Interviewer: What surface does this binder cover?

Designer: A helix and a neighboring stretch of loop and strand on a metallopeptidase from Paenibacillus. All structures and binding effects discussed here are predicted by computation, and none is measured.

Interviewer: The target sequence is: MNKHEAIRFISQMYTDIVVNFDFDKLPNYFHNDYYQVTDGKKINIEEFKKHLTTLKATVDKIIVSPFYDALYDEELQTLTLRYTVDVTKKSGTRGLIELIAIFEIKNRKIVRCNELSHALHNVKEFKELASISSPVV

The starting design, a three-helix minibinder of 77 residues, is: LNVEYKSEAARERFERELRERLALFARLKRDQGRPPSDEDLEDAAAQYVALTPDPPVGVSTEIAVRAAAELAREIMS

What comes of mutating alanine 50 to glycine, in the binder's second helix?

Designer: It is favored by the calculation and becomes the template, the design on which further mutations are made. Ala50 rests against the target's Arg8, whereas glycine only grazes Arg8, Ser11, Gln12 and Thr15. Losing the methyl group may let the binder settle differently, since its Arg21 gains a hydrogen bond to the backbone of target Ser65.

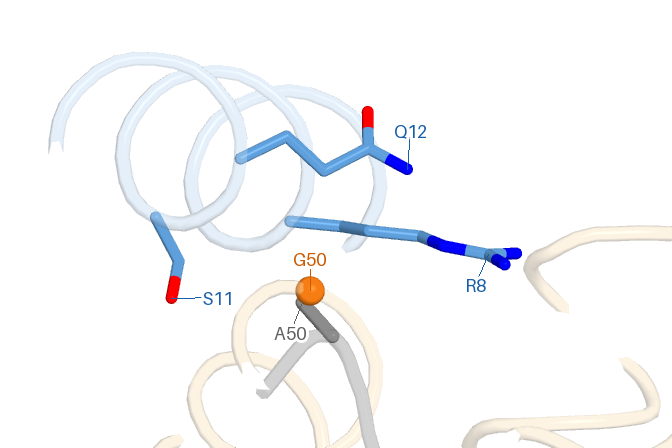
Alanine 50 to glycine, with the old side chain gray, the new residue orange, and target Arg8, Ser11 and Gln12 blue. The close-ups each come from a single predicted structure, whose polar contacts are dashed; a bond that most other predictions lack is treated as absent in the text.

Interviewer: And phenylalanine 25 to leucine with glutamate 42 to proline?

Designer: The calculation favors the pair, and both carry forward. In the first helix, leucine keeps the ring's contacts with target Pro66 and Tyr68, so a smaller hydrophobic group seems sufficient. In the second, proline largely withdraws from target His4. Neither mutation can be credited alone.

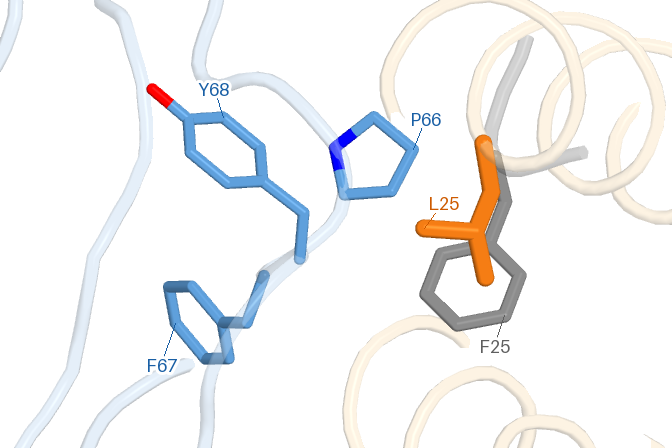
Phenylalanine 25 to leucine, beside target Pro66, Phe67 and Tyr68.

Interviewer: What about alanine 10 to aspartate, proline 42 to glutamate, leucine 51 to methionine and valine 65 to threonine?

Designer: That variant is disfavored. Met51 loses leucine's packing against target Ser11 and its backbone hydrogen bond to Thr15. Thr65, in the binder's third helix, trades contact with target His4 for a hydrogen bond to Arg8. Position 10 stays off the interface, and 42 remains marginal.

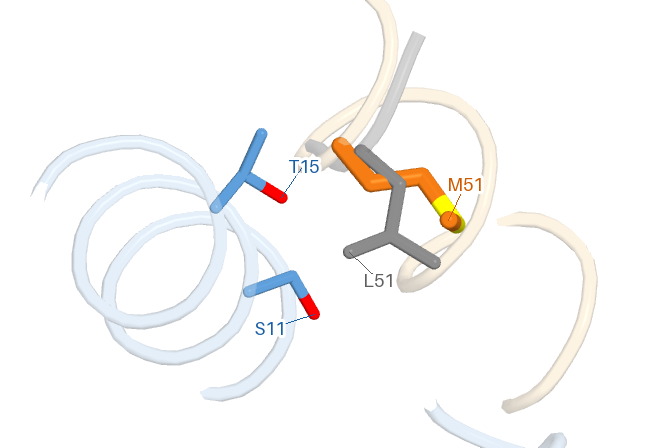
Leucine 51 to methionine, near target Ser11 and Thr15.

Interviewer: Leucine 28 to tyrosine with aspartate 43 to glutamate?

Designer: Strongly disfavored. The binder's Asp43 forms a salt bridge with target Lys3, hydrogen-bonds to His4 and touches Ile7. Glutamate loses the His4 bond, perhaps because it is too long. Tyr28 keeps target Tyr68 and adds a hydrogen bond to Arg82, but its bulk could also be responsible.

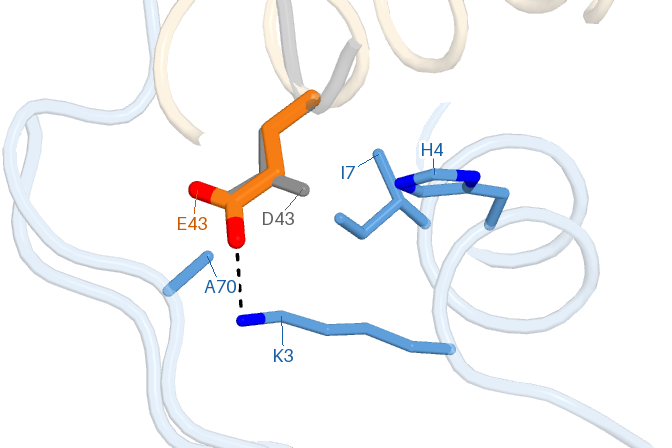
Aspartate 43 to glutamate, among target Lys3, His4, Ile7 and Ala70.

Interviewer: How do leucine 24 to glutamine, proline 42 to glutamate, leucine 51 to methionine and threonine 61 to proline fare?

Designer: They are favored by the calculation, giving a new template. Gln24 reaches target Ser65 as well as Pro66, and Pro61 stays against target Arg8. Glu42 remains marginal and Met51 again loosens its contacts. The binder's Lys29 gains packing and a backbone hydrogen bond at target Tyr68, plus a salt bridge with Asp69. Glu42 and Met51 also appear in a disfavored variant, so the accompanying mutations probably make the difference.

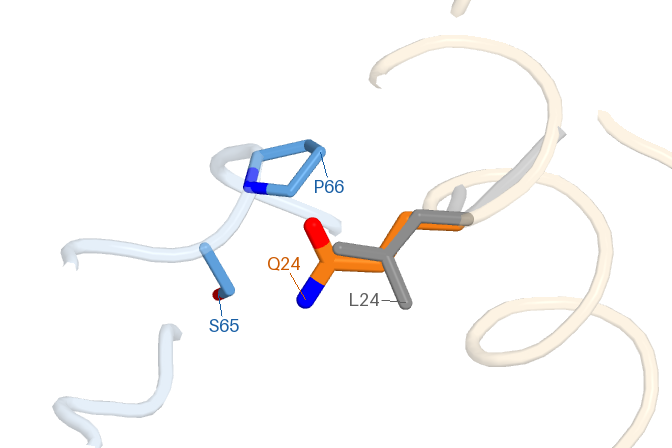
Leucine 24 to glutamine, beside target Ser65 and Pro66.

Interviewer: Glutamine 24 to arginine with glutamate 39 to lysine?

Designer: About even, so the template stays. Arg24 adds a hydrogen bond to target Thr84 and a salt bridge with Asp86, while position 39 loses its salt bridge with target Lys3. The effects may cancel, or both may be small.

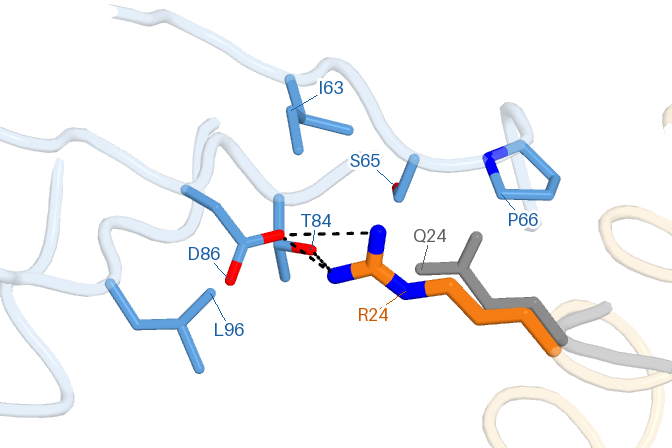
Glutamine 24 to arginine, with target Ser65, Pro66, Thr84 and Asp86.

Interviewer: Valine 65 to isoleucine alone?

Designer: The calculation is indifferent, and valine stays. Isoleucine keeps target His4 and extends to Arg8, but the added contact brings no evident benefit.

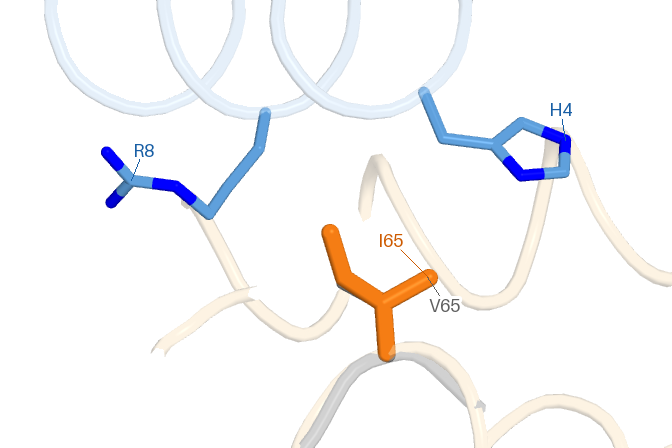
Valine 65 to isoleucine, near target His4 and Arg8.

Interviewer: What of aspartate 43 to valine with alanine 46 to leucine?

Designer: This pair is disfavored. Valine lies against target Ile7, Phe67 and Ala70 but gives up the polar links to Lys3 and His4. Leu46 meets the same target residues as alanine, His4 and Ile7, and may be too large for that spot.

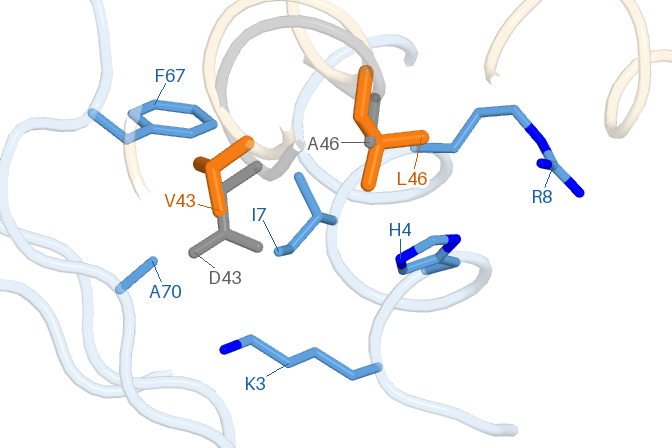
Aspartate 43 to valine and alanine 46 to leucine, with target Lys3, His4, Ile7, Phe67 and Ala70.

Interviewer: Aspartate 43 to asparagine with glutamine 47 to phenylalanine?

Designer: Neither favored nor disfavored, and not kept. The binder's Gln47 hydrogen-bonds to the backbone of target Ser65 and Phe67; phenylalanine instead lies along Val64 through Phe67. Asn43 retains only target Ile7. The ring's packing may offset the lost polar bonds, which are evidently dispensable in this combination.

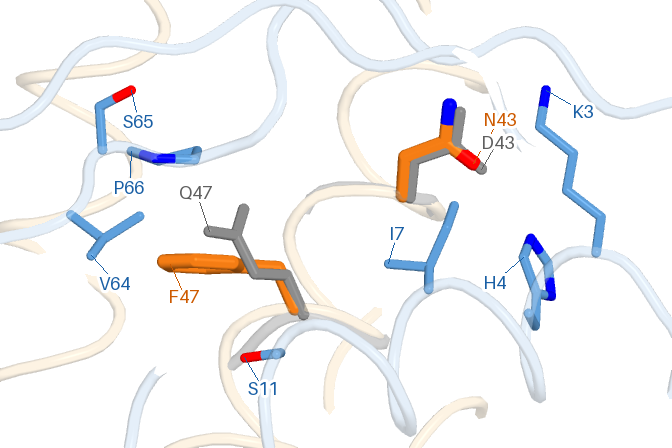
Glutamine 47 to phenylalanine and aspartate 43 to asparagine, with target Lys3, His4, Ile7 and Val64 through Pro66.

Interviewer: Take leucine 28 to tyrosine, aspartate 40 to isoleucine, glutamate 42 to aspartate and glutamine 47 to histidine.

Designer: The calculation disfavors them. His47 still touches target Pro66 and Phe67 but lacks glutamine's hydrogen bonds, a plausible cost. Tyr28 again bonds to target Arg82 and may share the blame. Binder positions 40 and 42 only skim the surface, before and after.

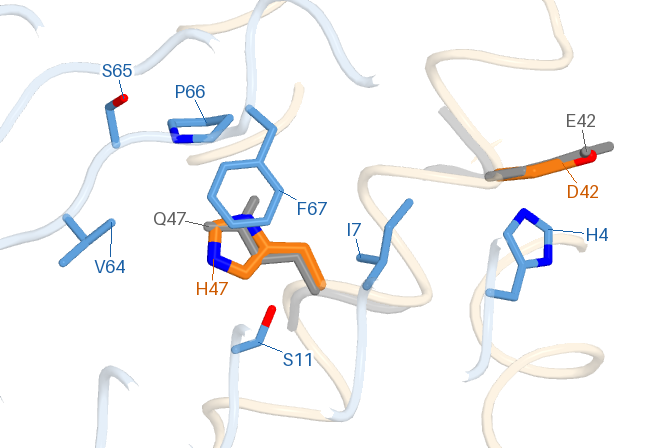
Glutamine 47 to histidine and glutamate 42 to aspartate, with target His4, Ser11, Pro66 and Phe67.

Interviewer: Lysine 29 to methionine with alanine 46 to asparagine?

Designer: Also disfavored. Uncharged methionine loses the salt bridge with target Asp69 and the hydrogen bond to the Tyr68 backbone. Asn46 gains hydrogen bonds to target Arg8 and the His4 backbone, so it seems either to compensate too little or to carry its own cost.

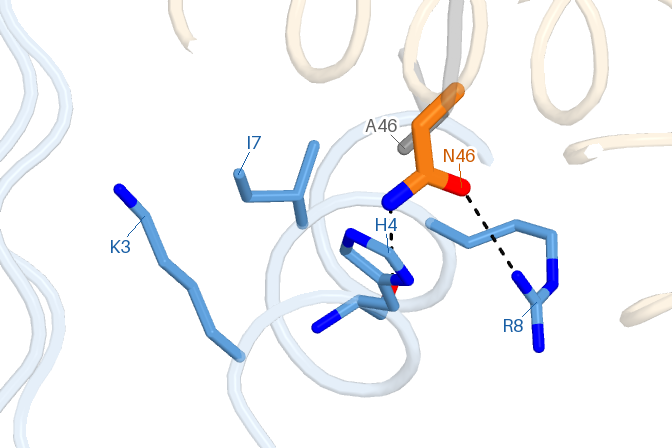
Alanine 46 to asparagine, among target Lys3, His4, Ile7 and Arg8.

Interviewer: What happens with leucine 25 to threonine, aspartate 40 to phenylalanine, alanine 46 to glutamine and glutamine 47 to leucine?

Designer: The variant is heavily disfavored, and the binder docks differently. Thr25 moves to target Asp73 and Glu75, Phe40 to target Leu71 and Asp73, and Leu47 to target Leu71, Thr80 and Ile100. Gln46 only brushes target Asp69. Changing several central residues together probably undermines the original fit.

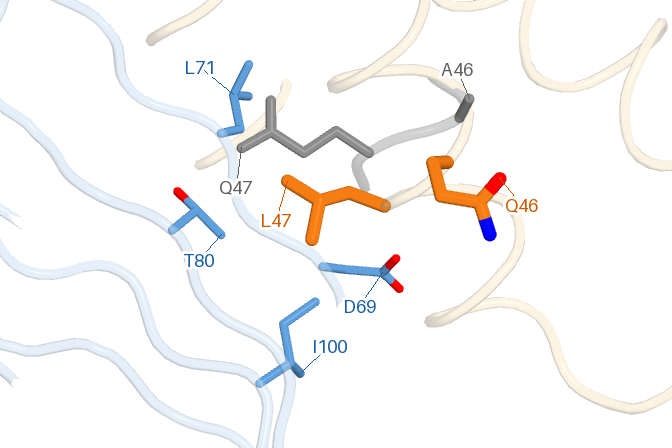
Glutamine 47 to leucine and alanine 46 to glutamine, with the old binder overlaid on the new pose near target Asp69, Leu71, Thr80 and Ile100.

Interviewer: And alanine 46 to threonine by itself?

Designer: It comes out level, so alanine remains. Threonine keeps target His4 and Ile7 and adds Arg8, suggesting room for a modestly larger side chain.

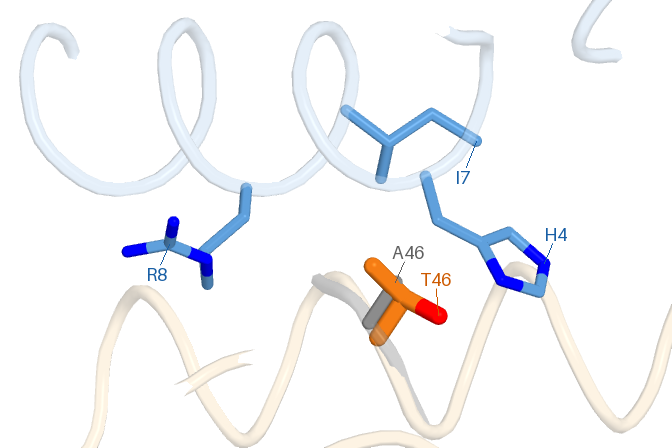
Alanine 46 to threonine, beside target His4, Ile7 and Arg8.

Interviewer: Glutamine 24 to alanine?

Designer: The calculation has no real preference, and the template stands. Alanine loses target Ser65 but keeps Pro66, so glutamine's extra reach appears to matter little.

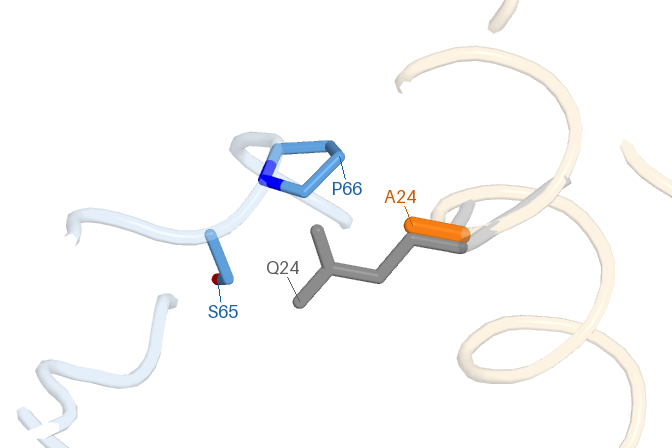
Glutamine 24 to alanine, near target Ser65 and Pro66.

Interviewer: How about arginine 21 to leucine, leucine 25 to serine, glutamine 47 to isoleucine and proline 61 to valine?

Designer: They are disfavored by a wide margin. The side chains of Leu21 and Ile47 cannot hydrogen-bond, so links to the target backbone at Val64, Ser65 and Phe67 vanish. Ser25 loses target Tyr68, while Val61 keeps target Arg8. The combined losses along one segment probably explain the result.

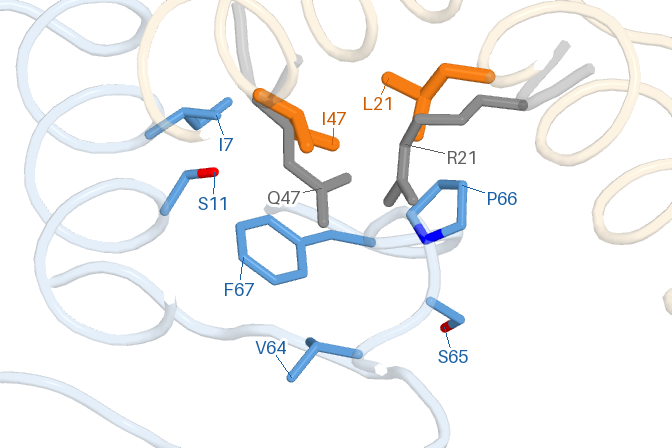
Glutamine 47 to isoleucine and arginine 21 to leucine, with target Ile7, Ser11 and Val64 through Phe67.

Interviewer: Glutamine 24 to leucine, arginine 66 to glutamate, methionine 76 to isoleucine and serine 77 to glutamine?

Designer: Essentially no change, and none is kept. Leucine covers target Ser65 and Pro66 as glutamine does. The other positions, in the binder's third helix and tail, make no lasting contact with the target.

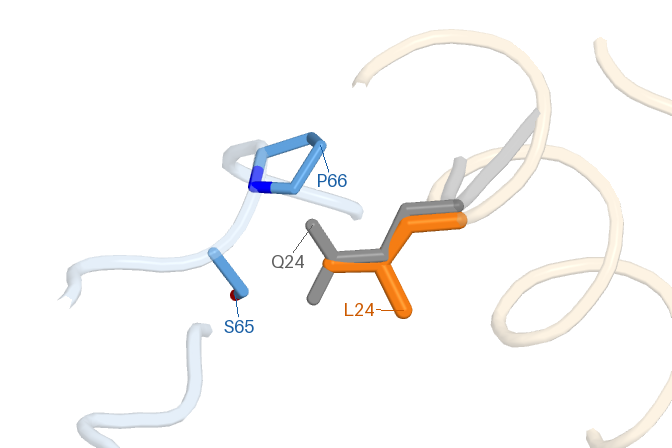
Glutamine 24 to leucine, beside target Ser65 and Pro66.

Interviewer: Arginine 21 to glutamine, glutamine 24 to leucine, serine 37 to threonine and tyrosine 48 to phenylalanine?

Designer: The calculation rates this alongside the template, which stays. Gln21 keeps target Pro66 but drops the backbone bonds to Val64 and Ser65, suggesting they can be spared here. Leu24 preserves its position's contacts, and binder residues 37 and 48 have no stable target partner.

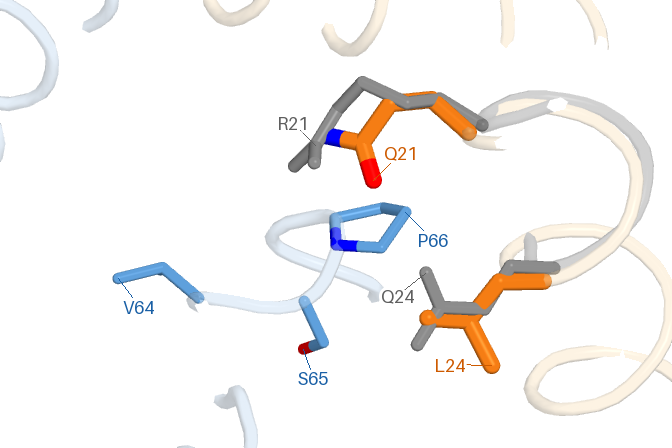
Arginine 21 to glutamine and glutamine 24 to leucine, with target Val64, Ser65 and Pro66.

Interviewer: Glutamate 39 to arginine with glutamate 42 to aspartate?

Designer: Another tie, leaving the template as it is. Arg39 replaces a salt bridge with a positive charge near target Lys3, and Asp42 still hardly reaches target His4. The contacts don't explain why the expected repulsion costs so little.

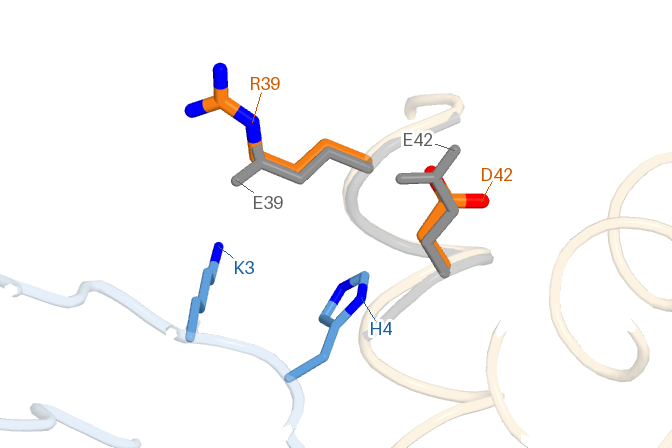
Glutamate 39 to arginine and glutamate 42 to aspartate, near target Lys3 and His4.

Interviewer: Aspartate 43 to tryptophan with proline 61 to glutamine?

Designer: The calculation strongly disfavors it. Tryptophan spreads over target Lys3, Ile7, Ala70, Leu71 and Leu79 but loses aspartate's polar bonds, and binder Ala46 leaves target His4. Gln61 adds a hydrogen bond to target Arg8. Bulk at 43 is the likelier cause, though it isn't isolated.

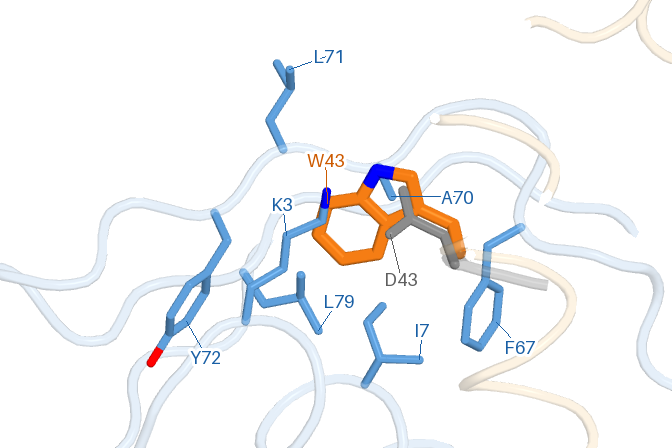
Aspartate 43 to tryptophan, among target Lys3, Ile7, Ala70, Leu71 and Leu79.

Interviewer: Which design comes out best overall?

Designer: The standing template, which the calculation favors greatly over the start. It carries leucine 24 to glutamine, phenylalanine 25 to leucine, alanine 50 to glycine, leucine 51 to methionine and threonine 61 to proline, with Glu42 restored. Its sequence is: LNVEYKSEAARERFERELRERLAQLARLKRDQGRPPSDEDLEDAAAQYVGMTPDPPVGVSPEIAVRAAAELAREIMS

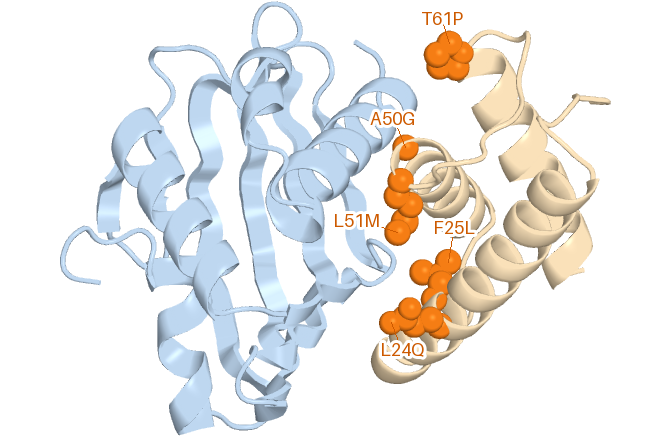
The final complex, with the target pale blue, the binder pale orange and side chains that differ from the start as orange spheres.

Interviewer: So what does this target want from a binder?

Designer: Along the target's Val64 to Asp69, the predictions favor hydrophobic packing combined with hydrogen bonds to the backbone. Binder Leu25 and Leu28 together cover target Pro66 and Tyr68, binder Lys29 pairs with target Asp69, and binder Gln47 and Arg21 supply backbone bonds. Phenylalanine at 47 and glutamine at 21 are tolerated in the combinations seen.

Against the target's helix, they favor compact binder residues: glycine at 50, the only gain shown in isolation, alanine or threonine at 46, and aspartate at 43, with asparagine tolerated alongside Phe47. Binder Pro61 and Val65 rest on target Arg8 and His4 respectively, while binder positions 24 and 39 are permissive.

The predictions argue against glutamate, valine or tryptophan at 43, residues larger than threonine at 46, and histidine, leucine or isoleucine at 47. The same goes for small polar residues at 25, tyrosine at 28 and methionine at 29, though all these warnings rest on variants with several mutations.